Changing a nanobody against Cmr5, trial by trial

The surface this nanobody covers on Cmr5 is made of helices studded with glutamates, together with neighbouring loops that contain glycine and proline. The target, from Pseudomonadota, is a protein associated with the CRISPR type III-B/RAMP module. All structures and binding outcomes here are computed, not measured.

Target sequence: MATLEQQRAQDAWNKCAHYTKEHVNLAKGLPALIMNSGLMQVLAFCHEKGGANEKVAEDLRTWLSQRFNSVLKDPGFESMMESLMKTQSADYQAITAEAFAWLRWMRQMAAARVN

Starting nanobody: QVQLVESGGGLVQAGGTLKLSCAASGSVSVSDYAAWYRQAPGKQRELVASIYRDRFIYYADSVKGRFTISKDNAENTLYLRMNSLKPEDTAVYYCKARDSSSPDAYYYWGQGTQVTVSS

A model of the two together, with the target as the first chain:
């Protein structure tokens, strides 16, 4: 049985297989944006920008949906935003912490794989 | 060029039915992500329904049970069947889908089709 840290690392490794340096640089910047503006605003920003921003955000949403399937059943942008708006504070905080944990692994895995 | 074209809008009486279509072409595909949005005069554009990865179907609460989103991947076409129409469904309906020629998610919008529901 894989630990949560092992699962995060494996997910990041698999998903960054097709990343460019642009994707890597965008992913490296997301934690600061989330800290300053919150998870929902950053996901909305990435969706509006599209392209590599949205690809990284889509990968993050897919992981969050898998990890928190009881409250985030659908990783699609519109459904995820509605679910996050309805999520209680403790769940929202746990989801945000998981986003930081996954992005930390994405930074490490992407640096090892995309370079 | 126009890569998403909505059709099927029109004037219909309350309680009526319409079927909207959105033909995607060029680099745009309905296979991975496609959605219907609408915008009434003076209001913000709002999600109506979406299909994501052939698996996840989402409906706004205001249309659940009355509207059905569907698609035909072979024809690259998105549909919205609207039953039990109400005057508050009056809006321009927009199709949204994404670029299939790149691994990145670039979203495209159609020009819209007007739906008017008379009381």
């Amino acid at each position: 049985m894989a630990t949560l840290e092992q699962q995060r690392a494996q997910d990041a490794w698999n998903k960054c297989a097709h990343y460019t340096k642009e994707h890597v640089n965008l992913a490296k910047g997301l934690p600061a944006l989330i800290m300053n503006s919150g998870l929902m605003q950053v996901l909305a920003f990435c969706h509006e920008k599209g392209g590599a921003n949205e690809k990284v955000a889509e990968d993050l949403r897919t992981w969050l949906s898998q990890r928190f399937n009881s409250v985030l059943k659908d990783p699609g942008f519109e459904s995820m935003m509605e679910s996050l708006m309805k999520t209680q504070s403790a769940d929202y905080q746990a989801i945000t912490a998981e986003a930081f944990a996954w992005l930390r692994w994405m930074r490490q895995m992407a640096a090892a794989r995309v370079n | 060029q126009v890569q998403l074209v909505e059709s099927g809008g029109g004037l219909v009486q309350a309680g009526g039915t319409l079927k909207l279509s959105c033909a995607a072409s060029g680099s745009v595909s309905v296979s991975d992500y496609a959605a219907w949005y609408r915008q009434a005069p003076g209001k913000q554009r709002e999600l109506v329904a979406s299909i994501y990865r052939d698996r996840f179907i989402y409906y706004a609460d205001s249309v659940k049970g009355r509207f059905t989103i569907s698609k035909d991947n072979a024809e690259n076409t998105l549909y919205l069947r609207m039953n039990s129409l109400k005057p508050e469904d009056t809006a321009v309906y927009y199709c949204k889908a994404r670029d299939s020629s790149s691994p990145d998610a670039y979203y495209y919008w159609g020009q819209g089709t007007q739906v008017t529901v008379s009381s």

Residues are numbered sequentially along each chain, not by an antibody scheme. Each trial alters the incumbent, the best design so far, and is judged against it.

The first trial changes Phe56 to Trp in CDR2 and Tyr107 to Thr in CDR3. Phe56 rests against the target's Asp74 and Pro75, while Tyr107 lies against its His47 and hydrogen-bonds to its Glu54. Swap these in and the nanobody ends up a far weaker binder in the prediction. No reliable binding arrangement emerges, and the blame cannot be divided between the larger ring and the lost one.

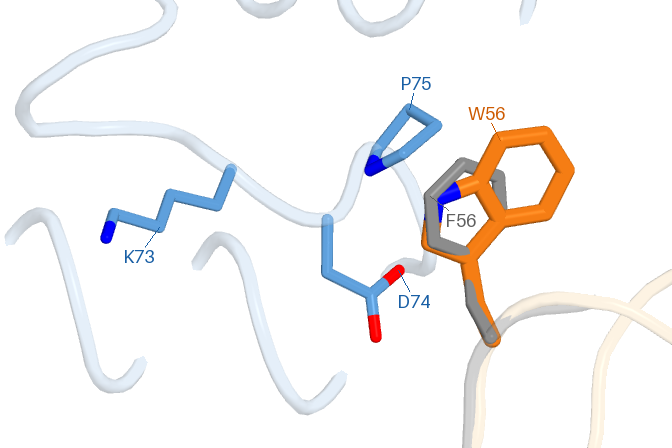
Phe56 to Trp, overlaid on the incumbent's pose near target Asp74 and Pro75, with the old side chain gray, the new one orange and target residues blue. Each close-up shows one of several predicted models, with close polar atoms joined by dashes; the text follows the consensus of the predictions, so the two can differ.

Trial 2 changes Arg53 to Ala in CDR2. The arginine forms a salt bridge with the target's Glu58 and a hydrogen bond with its Thr62. Compared with the incumbent, this is predicted to reduce affinity sharply. The variant has no dependable placement, probably because a methyl group supplies neither the charge nor the reach.

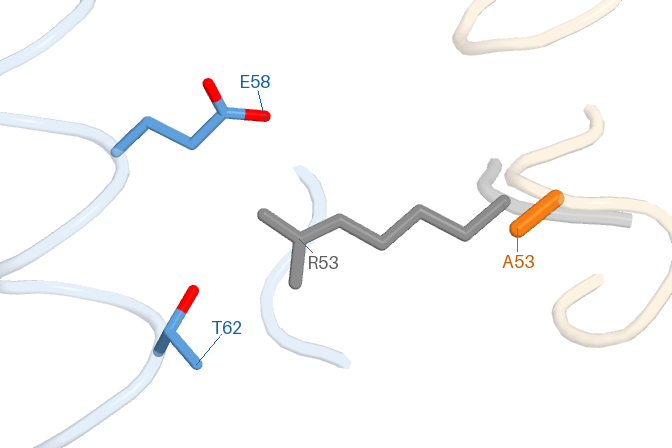
Arg53 to Ala, overlaid on the incumbent's pose beside target Glu58 and Thr62.

Trial 3 changes Tyr52 to Asp, also in CDR2. The tyrosine hydrogen-bonds to the target's Glu58 and lies against that residue, Pro75 and Gly76. So altered, the nanobody is expected to bind much less readily. Its position becomes uncertain, plausibly because aspartate removes the ring and brings negative charge toward a glutamate.

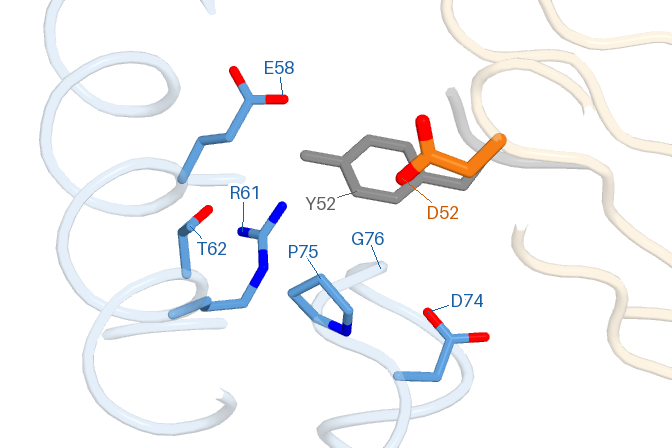
Tyr52 to Asp, overlaid on the incumbent's pose near target Glu58, Pro75 and Gly76.

Trial 4 changes Tyr106 to Ala in CDR3, where the tyrosine sits against the target's Gly51. With alanine swapped in, the modelled binder ends up far weaker and finds no convincing fit. Glycine leaves backbone exposed for a large side chain to cover, though the tyrosine may also support the shape of its own loop.

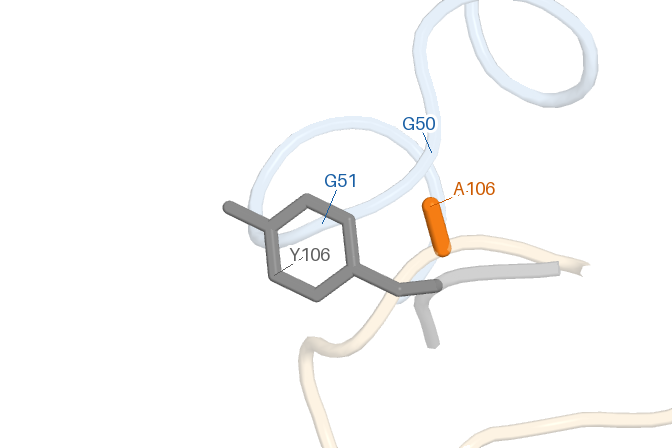
Tyr106 to Ala, overlaid on the incumbent's pose by target Gly50 and Gly51.

Trial 5 changes Tyr107 to His, on its own, at the position touching the target's His47 and Glu54. Relative to the incumbent, this is predicted to cut affinity heavily. The complex cannot be modelled with confidence. Histidine is aromatic and can hydrogen-bond, but may be too short to stand in for tyrosine.

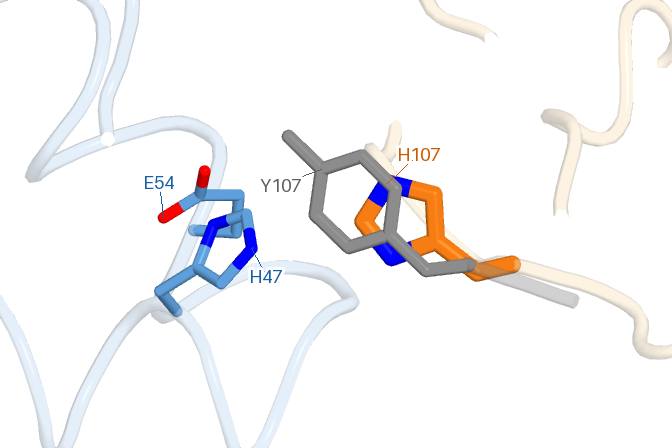
Tyr107 to His, with target His47 and Glu54.

Trial 6 combines Asp104 to Asn with Tyr107 to Gln in CDR3. Asp104 hydrogen-bonds to the target's His23 and nestles against its Gly51 and Ala52, while Tyr107 meets His47 and Glu54. The nanobody is now expected to bind far less readily, with no settled orientation. Both amides can hydrogen-bond, but one gives up a charge and the other a ring, and either loss could be responsible.

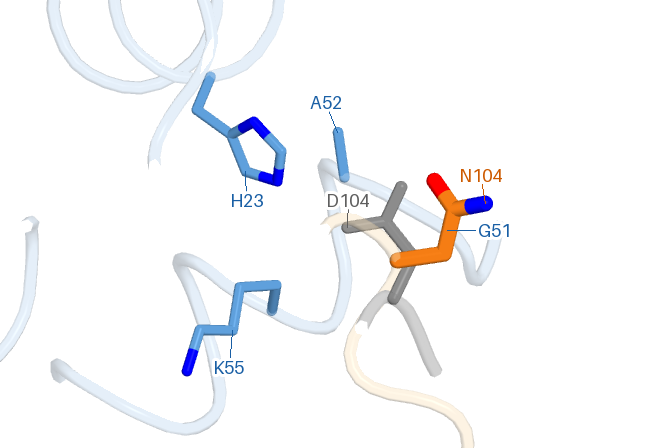
Asp104 to Asn, with target His23, Gly51 and Ala52.

Trial 7 changes Tyr52 to Gln, again replacing the ring that spans the target's Glu58, Pro75 and Gly76. Put in glutamine and the result is a much weaker predicted binder, without a trustworthy pose. Since a neutral residue fares badly too, charge repulsion is unlikely to be the whole story for aspartate. The missing tyrosine ring is the common factor.

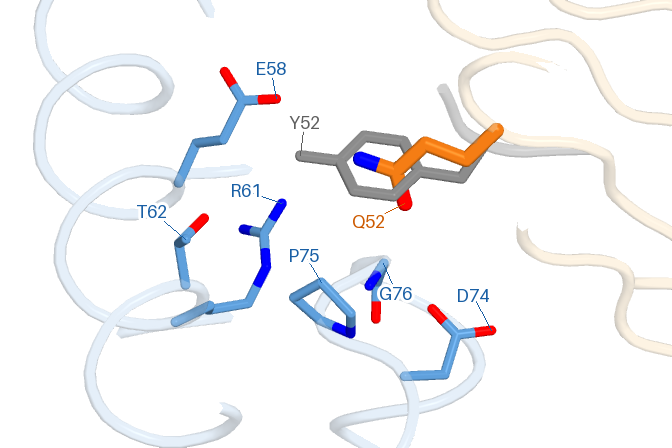
Tyr52 to Gln, overlaid on the incumbent's pose near target Glu58, Pro75 and Gly76.

Trial 8 changes Asp104 to Val, at the position that bonds to the target's His23 beside Gly51 and Ala52. Against the incumbent, this is predicted to lower affinity greatly. No clear binding mode remains. Valine cannot accept the hydrogen bond, and its branching may also sit poorly in the loop.

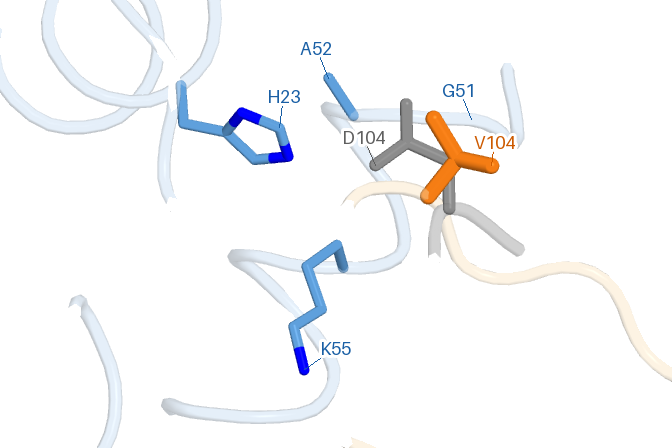
Asp104 to Val, with target His23, Gly51 and Ala52.

Trial 9 changes Ala105 to Val in CDR3. The alanine's backbone hydrogen-bonds to that of the target's Gly51, and the residue touches the target's Glu54. The nanobody is now predicted to bind more readily, and this variant becomes the incumbent. Valine keeps both interactions and also reaches the target's Lys55. Its extra methyl groups probably settle against the hydrocarbon stems of these charged side chains.

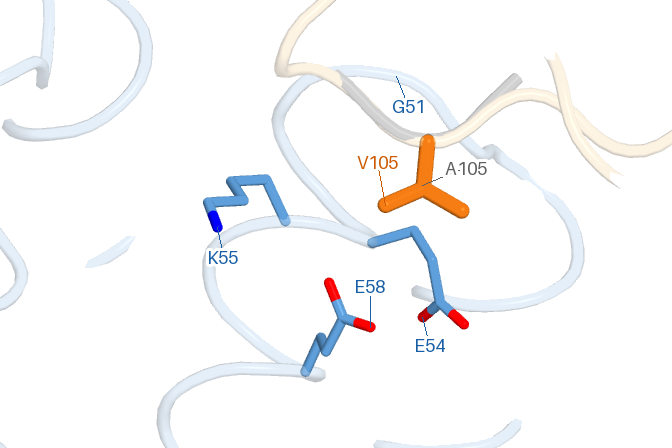
Ala105 to Val, with target Gly51, Glu54 and Lys55.

Trial 10 changes Ile57 to Arg and Tyr58 to Arg in CDR2. Ile57 only grazes the target's Asp74, while Tyr58 lies against its Ser79 and Glu82 and hydrogen-bonds to the latter. Swap in both arginines and the modelled binder ends up far stronger, so they join Val105 in the incumbent.

Arg58 forms a salt bridge with the target's Glu82, hydrogen-bonds to Ser79 and leans on Glu78. Arg57 makes no lasting contact. Meanwhile, the target's Glu78 loses its hydrogen bonds to the nanobody's Tyr33 and Tyr37 and its contact with the nanobody's Leu47. The salt bridge is an appealing explanation, but neither change is tested alone, and Arg57 could contribute through longer-range attraction to this acidic surface.

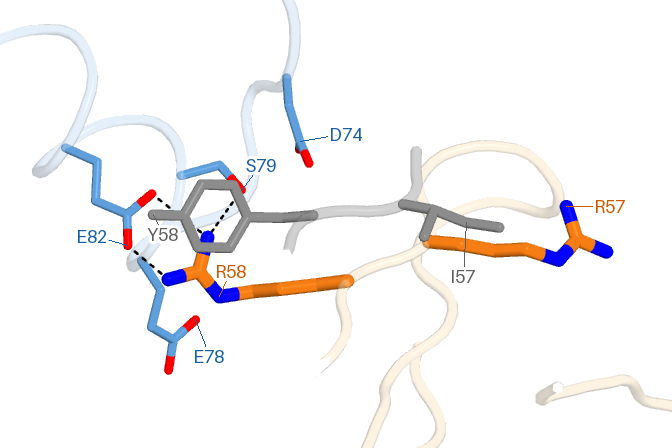
Ile57 to Arg and Tyr58 to Arg, with target Asp74, Glu78, Ser79 and Glu82.

Trial 11 changes Arg58 to Gln and Val105 to Ser. The arginine engages the target's Glu78, Ser79 and Glu82, and the valine its Gly51, Glu54 and Lys55. Compared with the incumbent, the pair is predicted to reduce affinity steeply. The model offers no firm placement. A positive charge and a nonpolar surface disappear together, so their separate costs are unknown.

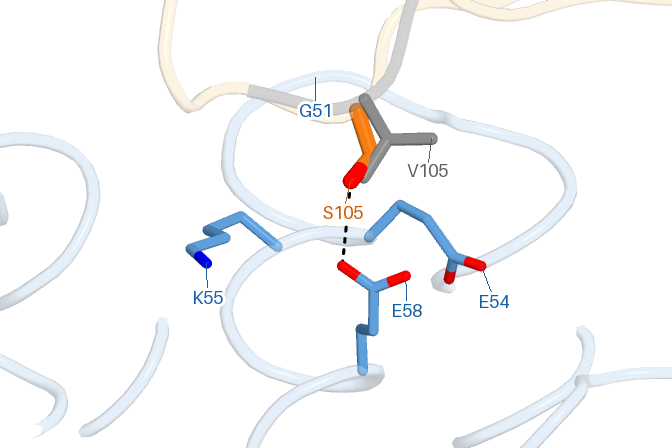
Val105 to Ser, with target Gly51, Glu54 and Lys55.

Trial 12 changes Arg53 to Asn and Tyr106 to Ala. Arg53 pairs with the target's Glu58 and both bonds to and rests on its Thr62, while Tyr106 covers its Gly51. This nanobody is expected to bind much less readily and has no well-defined pose. Ala106 was already damaging in the starting design, so the result says little about Asn53 itself.

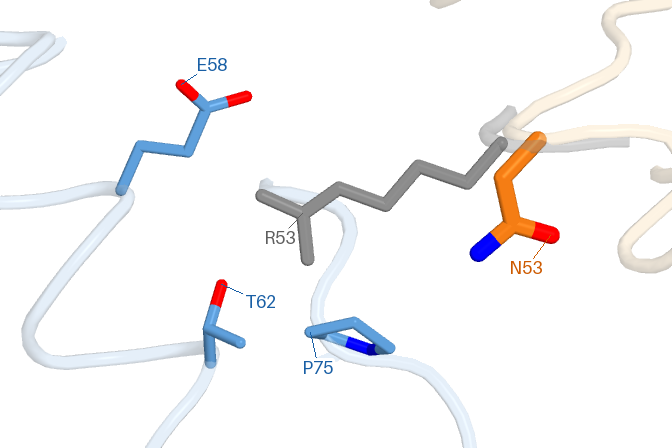
Arg53 to Asn, overlaid on the incumbent's pose near target Glu58 and Thr62.

Trial 13 pairs Arg53 to Asn with Arg58 to Tyr, the starting residue. These arginines form salt bridges with the target's Glu58 and Glu82, respectively. Make both swaps and the predicted binder ends up far weaker. Asn53 holds no stable contact. Tyr58 resumes its place against the target's Ser79 and Glu82, and the nanobody's Tyr33, Tyr37 and Leu47 regain their contacts with Glu78. Those restored interactions apparently cannot make up for the lost salt bridges.

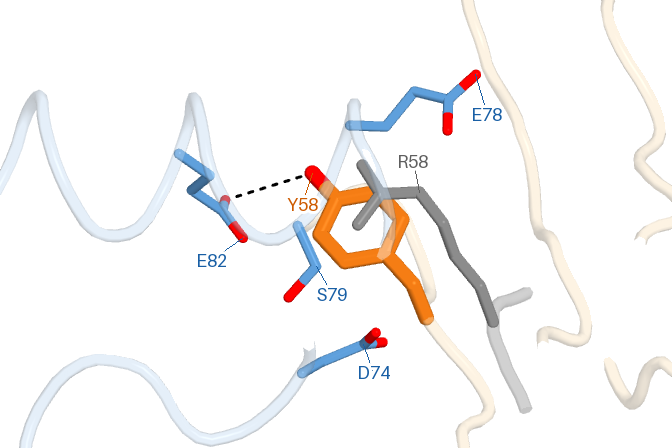
Arg58 to Tyr, with target Glu78, Ser79 and Glu82.

Trial 14 changes Arg98 to Glu in CDR3. The arginine forms a salt bridge with the target's Glu58 but also sits near its like-charged Lys55. Reversing the charge is predicted to reduce affinity drastically relative to the incumbent. No credible docking is found. Any attraction to Lys55 is probably outweighed by trading a salt bridge for repulsion.

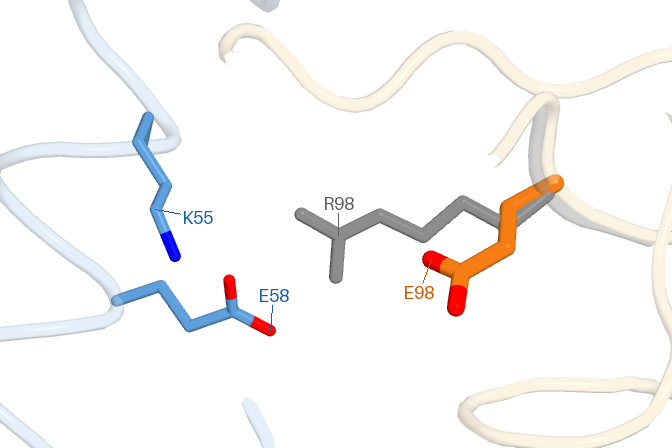
Arg98 to Glu, overlaid on the incumbent's pose beside target Lys55 and Glu58.

Trial 15 changes Arg53 to Asn and Arg58 to Asn, at the positions paired with the target's Glu58 and Glu82. The nanobody is now expected to bind less readily. Asn53 again lacks a steady partner, Asn58 touches only the target's Ser79, and the nanobody's Tyr33 and Tyr37 bond to Glu78 again. Lost charge pairing is the likely cost. The contacts do not explain why the decline is milder than with Tyr58 in trial 13.

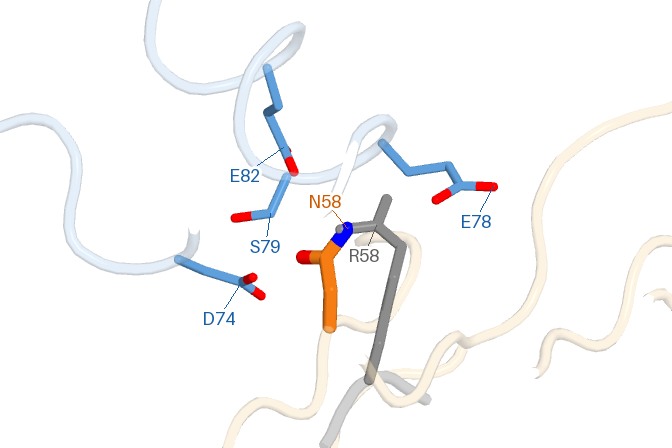
Arg58 to Asn, with target Glu78, Ser79 and Glu82.

Trial 16 changes Arg98 to His, replacing the side chain that pairs with the target's Glu58 near Lys55. With histidine in place, the computed result is a far weaker binder whose position is unresolved. Histidine is shorter and mostly neutral, which suggests that avoiding negative charge is not enough and that the salt bridge itself matters.

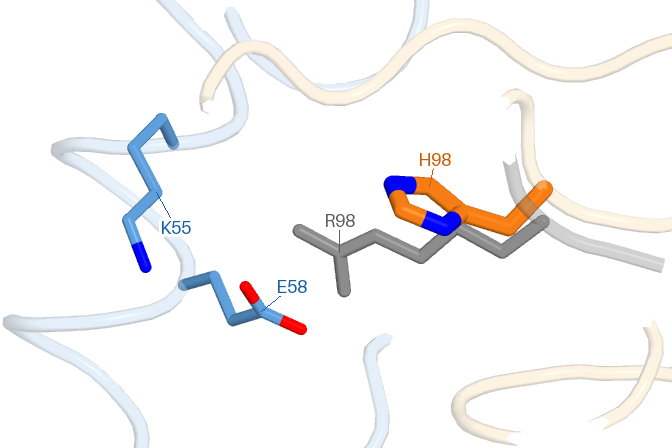
Arg98 to His, with target Lys55 and Glu58.

The best design overall is the incumbent from trial 10, carrying Ile57 to Arg, Tyr58 to Arg and Ala105 to Val. It is predicted to bind far better than the starting nanobody, with a confidently modelled interface.

Final nanobody: QVQLVESGGGLVQAGGTLKLSCAASGSVSVSDYAAWYRQAPGKQRELVASIYRDRFRRYADSVKGRFTISKDNAENTLYLRMNSLKPEDTAVYYCKARDSSSPDVYYYWGQGTQVTVSS

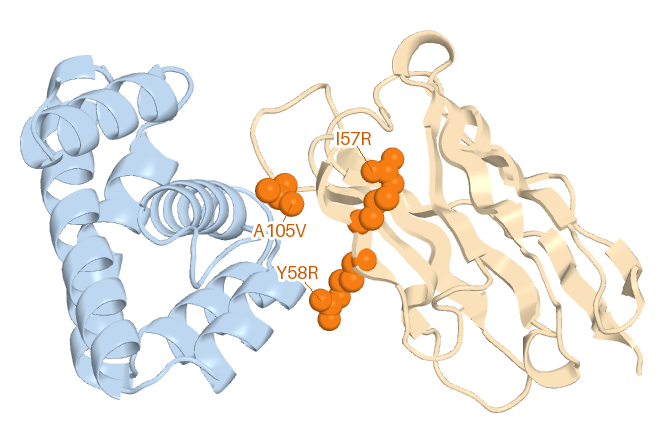
The whole final complex, with the target pale blue, the nanobody pale orange and the changed side chains as orange spheres.

The predictions favor a binder that meets this target's glutamates with long, positive side chains. Arg53 and Arg98 converge on the target's Glu58, and Arg58 reaches its Glu82, although the benefit of Arg58 is seen only alongside Arg57. They also favor aromatic rings against the target's loops, with Tyr52 at Pro75 and Gly76 and Tyr106 at Gly51. Phe56 lies at the target's Asp74 and Pro75, but is never varied alone.

In CDR3, the preferred residues include an aspartate at 104 to bond with the target's His23, and a compact nonpolar valine at 105 to fit against its Glu54 and Lys55. Tyr107 seems worth keeping, since every variant replacing it fares badly, even though it is not among the final design's contacts. The predictions argue against shortening or neutralizing the contacting arginines, placing acidic residues near the target's Glu58, and exchanging these tyrosines for smaller side chains, even ones that can still hydrogen-bond.